The binder covered a mostly helical face of a retrotransposon gag domain-containing protein from Coluteocarpeae, a surface where leucines sit among polar and charged side chains. The binder itself was a largely helical miniprotein of 90 residues.

Target sequence: MIQTNGRSWRIQDPDSPFPWHNNPDEYMDWEKKCEFNFNLHNISNINRVKLAVSEFNDYALRWWEQVVTAREIGGALEVSTWEEMKRIMRQRFIPSYSERATF

Starting binder: QKKKYSAKELKKIAKALRKILRKFSKSKNGKRYAVIGGQSVSKPQISAVLAIIEEALKGKNDPKLYKFLQKMIKKHAKRYEKVFKELLKQ

The two are predicted to dock like this:
């Protein structure tokens, strides 16, 4: 069971705790869909991050909160740009991030 | 069941969320979660929902953007129904 917090909270989501189910191709599709909507609607960089976080279900959001907390304790800058968020997400959900480019 | 929230209701929710965010900022070593309506909500959750509501409330003259933001608000209202109900009591 991936939801280890023991709570039965859910939003009647038939998919999974993540929109992309820990699948790198599904993650990239989600990322591209987000970017398409952000560009279409002229969403500011700081709001892009907030809107993407709003798409997270329980598990993804708890993980993201751990990332933010660890960065704050370590003195890192706040995640306030979509590019920085994409970097963090890719490191987590794309096991071969540097090898994603195919040859 | 999802329910649409009026601008008046969204203003009340936004006001309450701003107050909660200020408490996070003032608590220095802080509080990372608030319990609202029996649900634990984090600073990023509150900040994201507030940002969506504030963009919708700015009275944008862009009907497509407004419709998009209303869909996002309805998704959050479904997910955090008890939170929204509790905040509207204030």
């Amino acid at each position: 069971m991936i939801q280890t917090n023991g709570r039965s909270w859910r939003i009647q989501d038939p998919d999974s705790p993540f929109p992309w189910h820990n699948n790198p191709d599904e993650y990239m599709d989600w990322e591209k869909k987000c970017e398409f909507n952000f560009n279409l609607h002229n969403i500011s960089n700081i709001n892009r991050v907030k809107l993407a976080v709003s798409e997270f279900n329980d598990y993804a959001l708890r993980w993201w909160e751990q990332v933010v907390t660890a960065r704050e304790i370590g003195g890192a800058l706040e995640v306030s740009t979509w590019e920085e968020m994409k970097r963090i997400m890719r490191q987590r959900f794309i096991p071969s991030y540097s090898e994603r480019a195919t040859f | 069941q999802k329910k649409k929230y009026s601008a008046k209701e969204l203003k009340k929710i936004a006001k309450a969320l701003r107050k909660i965010l200020r408490k996070f900022s003032k608590s220095k070593n802080g509080k990372r979660y608030a319990v609202i309506g029996g649900q634990s909500v984090s600073k990023p959750q509150i900040s994201a929902v507030l940002a969506i509501i504030e963009e919708a409330l700015k009275g944008k003259n862009d009907p497509k953007l407004y419709k998009f933001l209303q869909k996002m608000i309805k998704k959050h209202a479904k997910r955090y129904e008890k939170v929204f109900k509790e905040l509207l009591k204030q």

Binder helix 2 lay along the target's N47 to E65 stretch, while helix 3 reached from the target's N37 and H41 across to N57. Nothing here was measured: all structures were computed, and every outcome came from comparing modelled interfaces. Each variant was built on the baseline, meaning the best design up to that point.

## Variant 1: E55R

The E55R variant looked like a worse binder than the baseline in the prediction. The binder's E55, on helix 2, had hydrogen-bonded to the target's N47. Arginine is longer and oppositely charged, and may not have suited that partner, but the complex was too uncertain to read new contacts from.

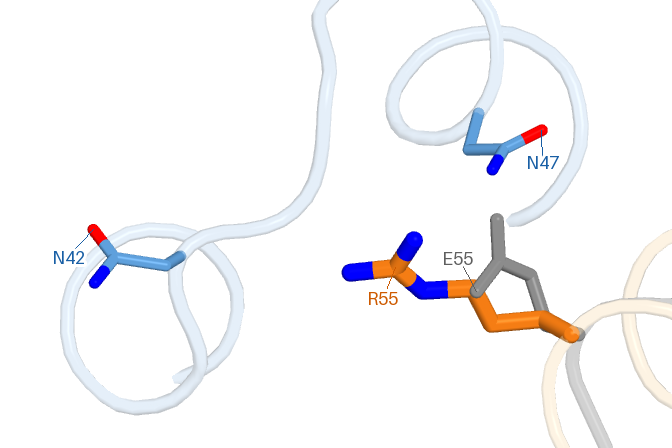
E55R near the target's N42 and N47, with the old side chain in gray, the new one in orange and target residues in blue. In every panel, a dashed line is a polar contact in that particular model; the description keeps to bonds found in a majority of the models.

## Variant 2: K78A

Under K78A, predicted binding was essentially unaffected. Neither lysine nor alanine at this helix 3 position made lasting contact with the target, so there was little to lose. The baseline stayed.

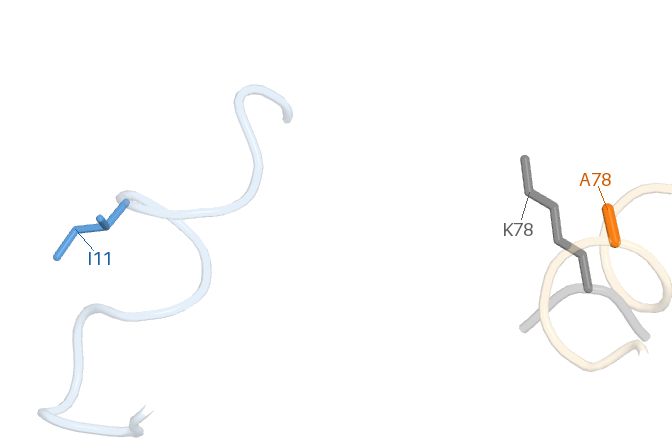
K78A, shown with the target's I11.

## Variant 3: I52V/E55L/L65M/F68L

After I52V/E55L/L65M/F68L, the binder was predicted to hold on about as tightly as the baseline. On helix 2, V52 kept the target's L51 but lost S54, and L55 traded the hydrogen bond to the target's N47 for packing against N47 and L51. On helix 3, M65 reached the target's I43 as well as H41, while L68 gave up the phenylalanine's contacts with the target's N37 and H41. Gains and losses may have cancelled, and none of these mutations was kept.

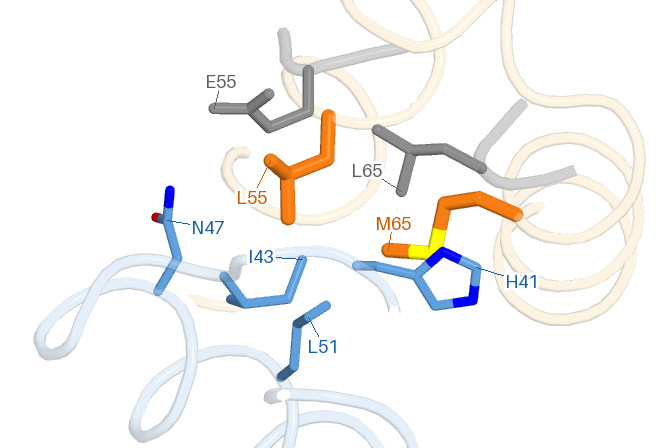
E55L and L65M with the target's H41, I43, N47 and L51.

## Variant 4: Q45M

As for Q45M, the binder ended up with far better predicted binding. The helix 2 glutamine had rested against the target's L61, and methionine contacted both L61 and S54. A flexible nonpolar chain probably suited that leucine better than an amide, which is costly to take out of water. The binder's R32, in a loop, also gained a hydrogen bond to the target's T69. This became the baseline.

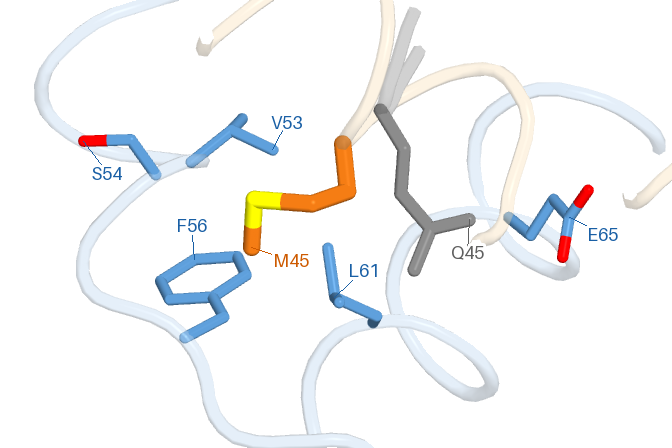
Q45M among the target's V53, S54, F56, L61 and E65.

## Variant 5: K64I/L69Y/K71R/L87M

With K64I/L69Y/K71R/L87M in the binder, predicted affinity fell. On helix 3, Y69 pressed against the target's L51, which leucine had only grazed, and position 64 still just brushed the target's H41. Binder positions 71 and 87 stayed clear of the interface. Farther off, the binder's R32 lost the target's T69, and its P44 lost the target's E65. The bulky tyrosine may have nudged the binder, though it was not tested alone. The set was dropped.

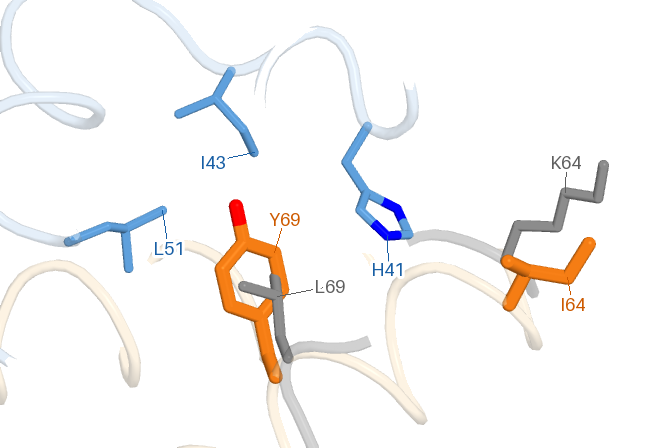
L69Y and K64I beside the target's H41, I43 and L51.

## Variant 6: R32S/S47Q/K64F/F68Y

R32S/S47Q/K64F/F68Y came out as a worse predicted binder than the baseline. The short S32 lost the hydrogen bond to the target's T69 and only skimmed E65. The binder's Q47 and A48 both lost touch with the target's K50. On helix 3, F64 added packing against the target's L40 and H41, and Y68 kept the target's N37 and H41. The added aromatic contact evidently did not rescue the combination, which was discarded.

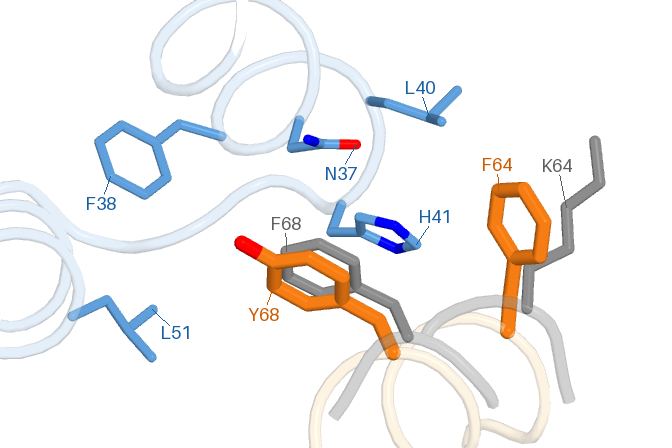
F68Y and K64F with the target's N37, F38, L40, H41 and L51.

## Variant 7: M45A

Under M45A, modelled binding was far worse. Alanine lost the target's S54 and scarcely reached L61. The binder's I52 and M72 picked up the target's S54 and E55 respectively, while its A48 lost K50. Taken with Q45M, this suggested that the site rewarded reach as well as nonpolar character. Methionine stayed.

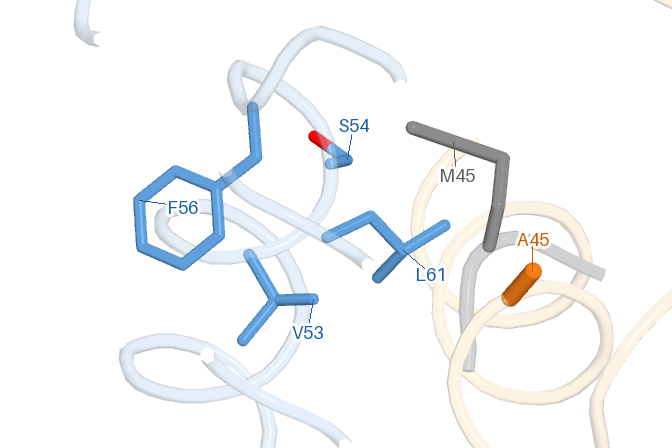
M45A facing the target's V53, S54, F56 and L61.

## Variant 8: R32K/I52Y/H76Y/R79M

After R32K/I52Y/H76Y/R79M, the binder was expected to hold on far more loosely than the baseline. All the replaced residues had engaged the target: R32 bonded to T69, I52 lay against L51, H76 bonded to S54, and R79 bound the F56 backbone and D58. The tyrosines may have crowded the interface, but no reliable arrangement emerged to show which mutation was responsible. None was kept.

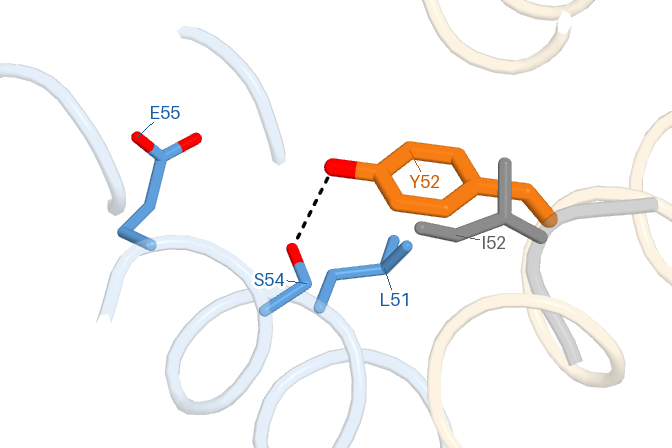
I52Y next to the target's L51, S54 and E55.

## Variant 9: M45R/A51G/F68Y/L69I

With M45R/A51G/F68Y/L69I, the binder ended up binding worse in the model. R45 still lay against the target's L61, hydrogen-bonded to the backbone of S54 and F56, and formed a salt bridge with D58. Y68 added the target's L51, which I69 only grazed. However, G51 lost the target's K50, and glycine also tends to destabilize helices. The binder's R32, A48 and K75 lost the target's T69, K50 and E55 respectively. Those losses may have outweighed the new bonds, and the baseline stood.

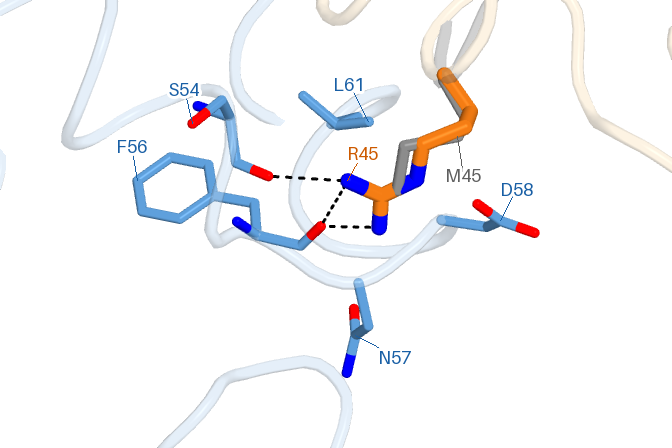
M45R with the target's S54, F56, N57, D58 and L61, the old binder overlaid on the new pose.

## Variant 10: A51E

When A51E went into the binder, predicted affinity fell sharply. The helix 2 alanine had sat against the target's K50. Glutamate might seem a natural partner for lysine, but it made only glancing contact and no salt bridge. The binder shifted, its R32 losing the target's T69 and its A48 losing K50. A long, charged side chain probably fitted poorly here, so alanine stayed.

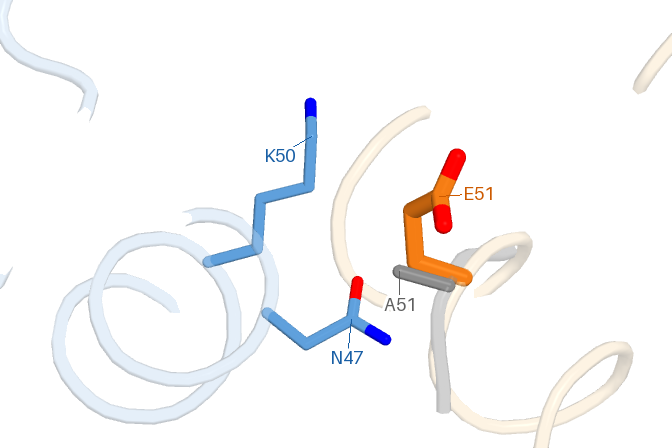
A51E beside the target's N47 and K50.

## Variant 11: R32Y/M45R/A51N/R79L

The R32Y/M45R/A51N/R79L variant looked neither better nor worse than the baseline in the model. R45 again engaged the target's S54, F56, D58 and L61, while L79 gave up the bonds that R79 had made to F56 and D58. One arginine may therefore have substituted for the other. Y32 exchanged the target's T69 for R62, and N51 kept the target's K50, so a modest polar side chain seemed tolerable there, at least in this combination. Nothing was carried forward.

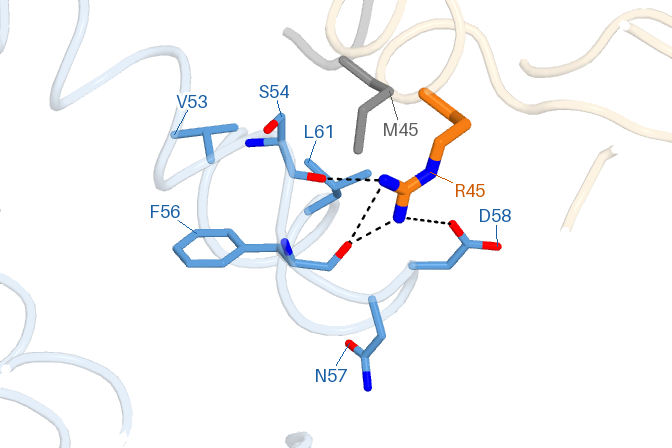
M45R among the target's V53, S54, F56, N57, D58 and L61.

## Variant 12: L65S

Under L65S, predicted binding was far better. The helix 3 leucine had simply leaned on the target's H41, whereas serine kept that contact and added a hydrogen bond. The smaller residue may also have let this end settle closer: the binder's E55 gained the target's I43 and a hydrogen bond to the S44 backbone, and its A51 reached the target's N47. The gain came despite the binder's R32 losing the target's T69 and its A48 losing K50. This became the baseline.

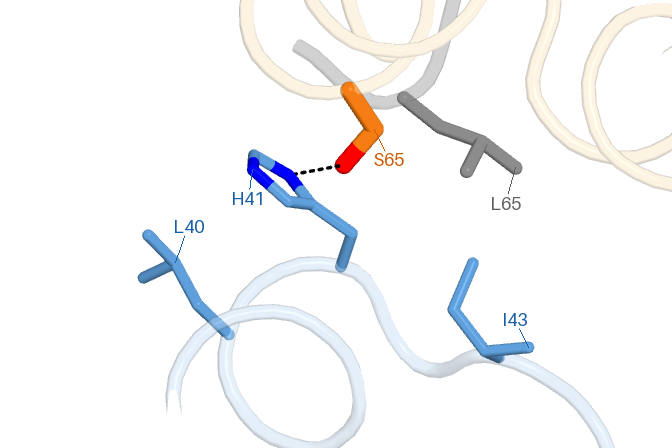
L65S with the target's L40, H41 and I43.

## Variant 13: A48G

After A48G, the modelled grip was about as tight as the baseline's. The helix 2 alanine had rested on the target's S54, while glycine only brushed K50, L51 and S54. The methyl group apparently contributed little, and the mutation was not kept.

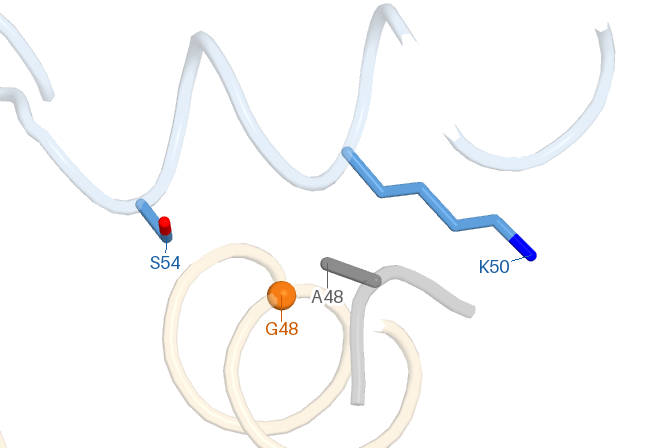
A48G opposite the target's K50 and S54.

## Variant 14: S47D

As for S47D, the binder was predicted to bind about as well as before. Serine and aspartate at this helix 2 position both merely grazed the target's K50. As with A51E, an acid near that lysine produced no salt bridge. Serine stayed.

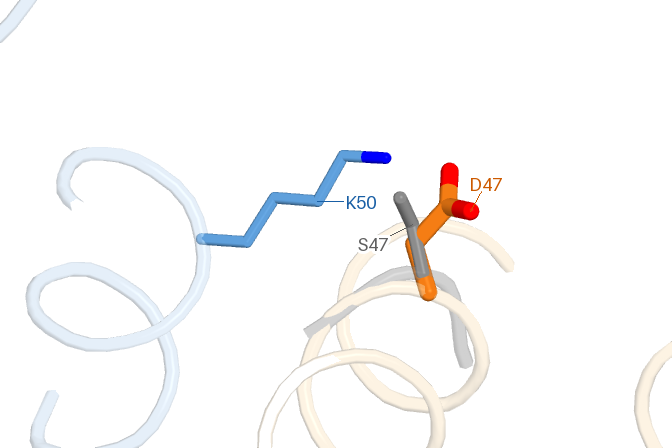
S47D near the target's K50.

## Variant 15: Y5F/A7I/P44L/R79K

With Y5F/A7I/P44L/R79K in the binder, predicted affinity rose. On helix 2, L44 kept proline's contacts with the target's L61 and E65 and added W64, a natural partner for a larger nonpolar side chain. On helix 3, K79 swapped a hydrogen bond to the target's F56 backbone for a salt bridge with D58. The binder's R32 regained the target's T69, while its positions 5 and 7 stayed off the interface. No mutation could be credited alone, and all were carried into the new baseline.

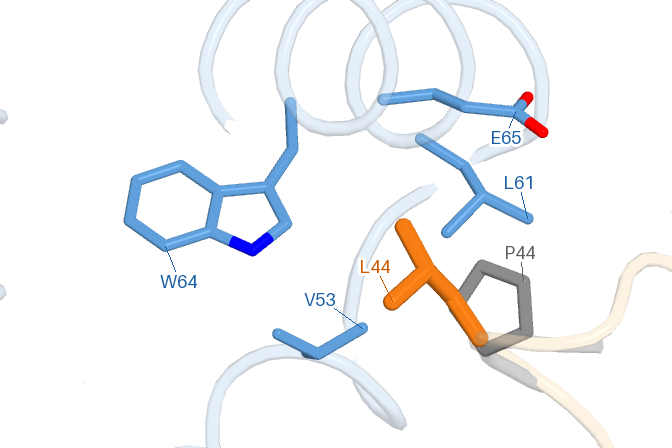
P44L with the target's V53, L61, W64 and E65.

## Variant 16: E55L

The E55L variant looked like a worse binder than the baseline in the prediction. By now the binder's E55 hydrogen-bonded to the target's N47 and to both the side chain and backbone of S44. Leucine packed against the target's I43, N47 and L51 but could not replace those bonds. It had been tolerated in variant 3, perhaps because of the accompanying mutations, or because glutamate then had less to lose. Glutamate stayed.

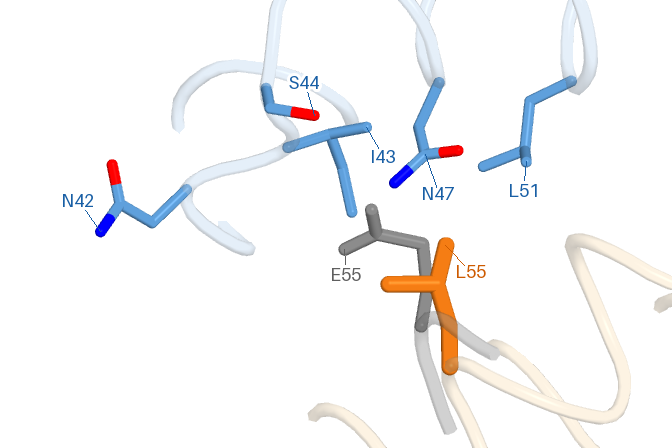
E55L among the target's N42, I43, S44, N47 and L51.

## Variant 17: K75M

Under K75M, computed binding was about the same. The helix 3 lysine had formed a salt bridge with the target's E55, and methionine made no lasting contact. The bridge apparently added little, as is common where water competes for the charges. The baseline was retained.

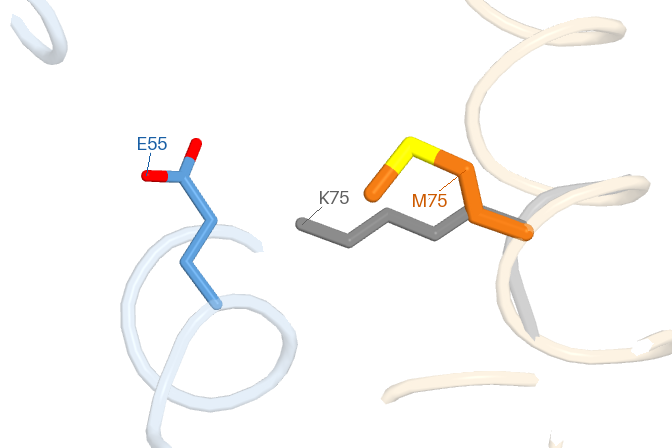
K75M with the target's E55.

## What the target wants

The best design overall was variant 15, carrying Y5F/A7I/P44L/Q45M/L65S/R79K. It had a confidently modelled interface and was predicted to bind far better than the start.

Final binder: QKKKFSIKELKKIAKALRKILRKFSKSKNGKRYAVIGGQSVSKLMISAVLAIIEEALKGKNDPKSYKFLQKMIKKHAKKYEKVFKELLKQ

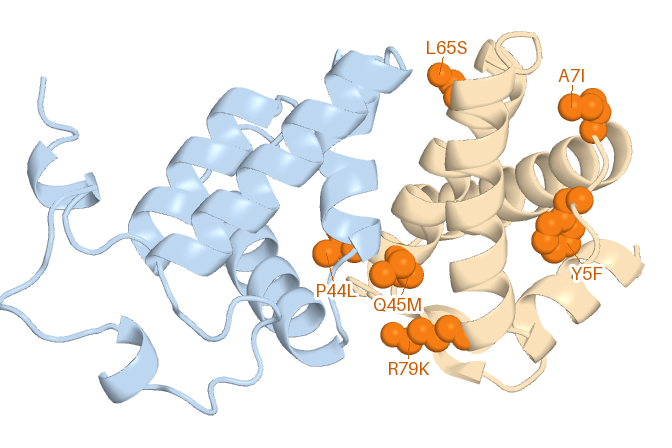
The final complex, with the target in pale blue, the binder in pale orange and side chains that differ from the start as orange spheres.

The predictions most clearly favored methionine at binder position 45, spanning the target's S54 and L61, and serine at 65, hydrogen-bonding to the target's H41. They also favored glutamate at binder position 55, facing the target's S44 and N47, and were consistent with keeping 51 small against the target's K50.

Leucine at binder position 44, against the target's W64, and lysine at 79, paired with the target's D58, were favored only as part of a set. The binder's I52, F68 and H76 remained against the target's L51, H41 and S54 respectively, but were never changed alone. Binder positions 47, 48, 75 and 78 tolerated the substitutions tried.

The predictions argued against shortening binder position 45 to alanine, putting glutamate at 51, or replacing the glutamate at 55 with arginine or, once its hydrogen bonds to the target's S44 had formed, with leucine.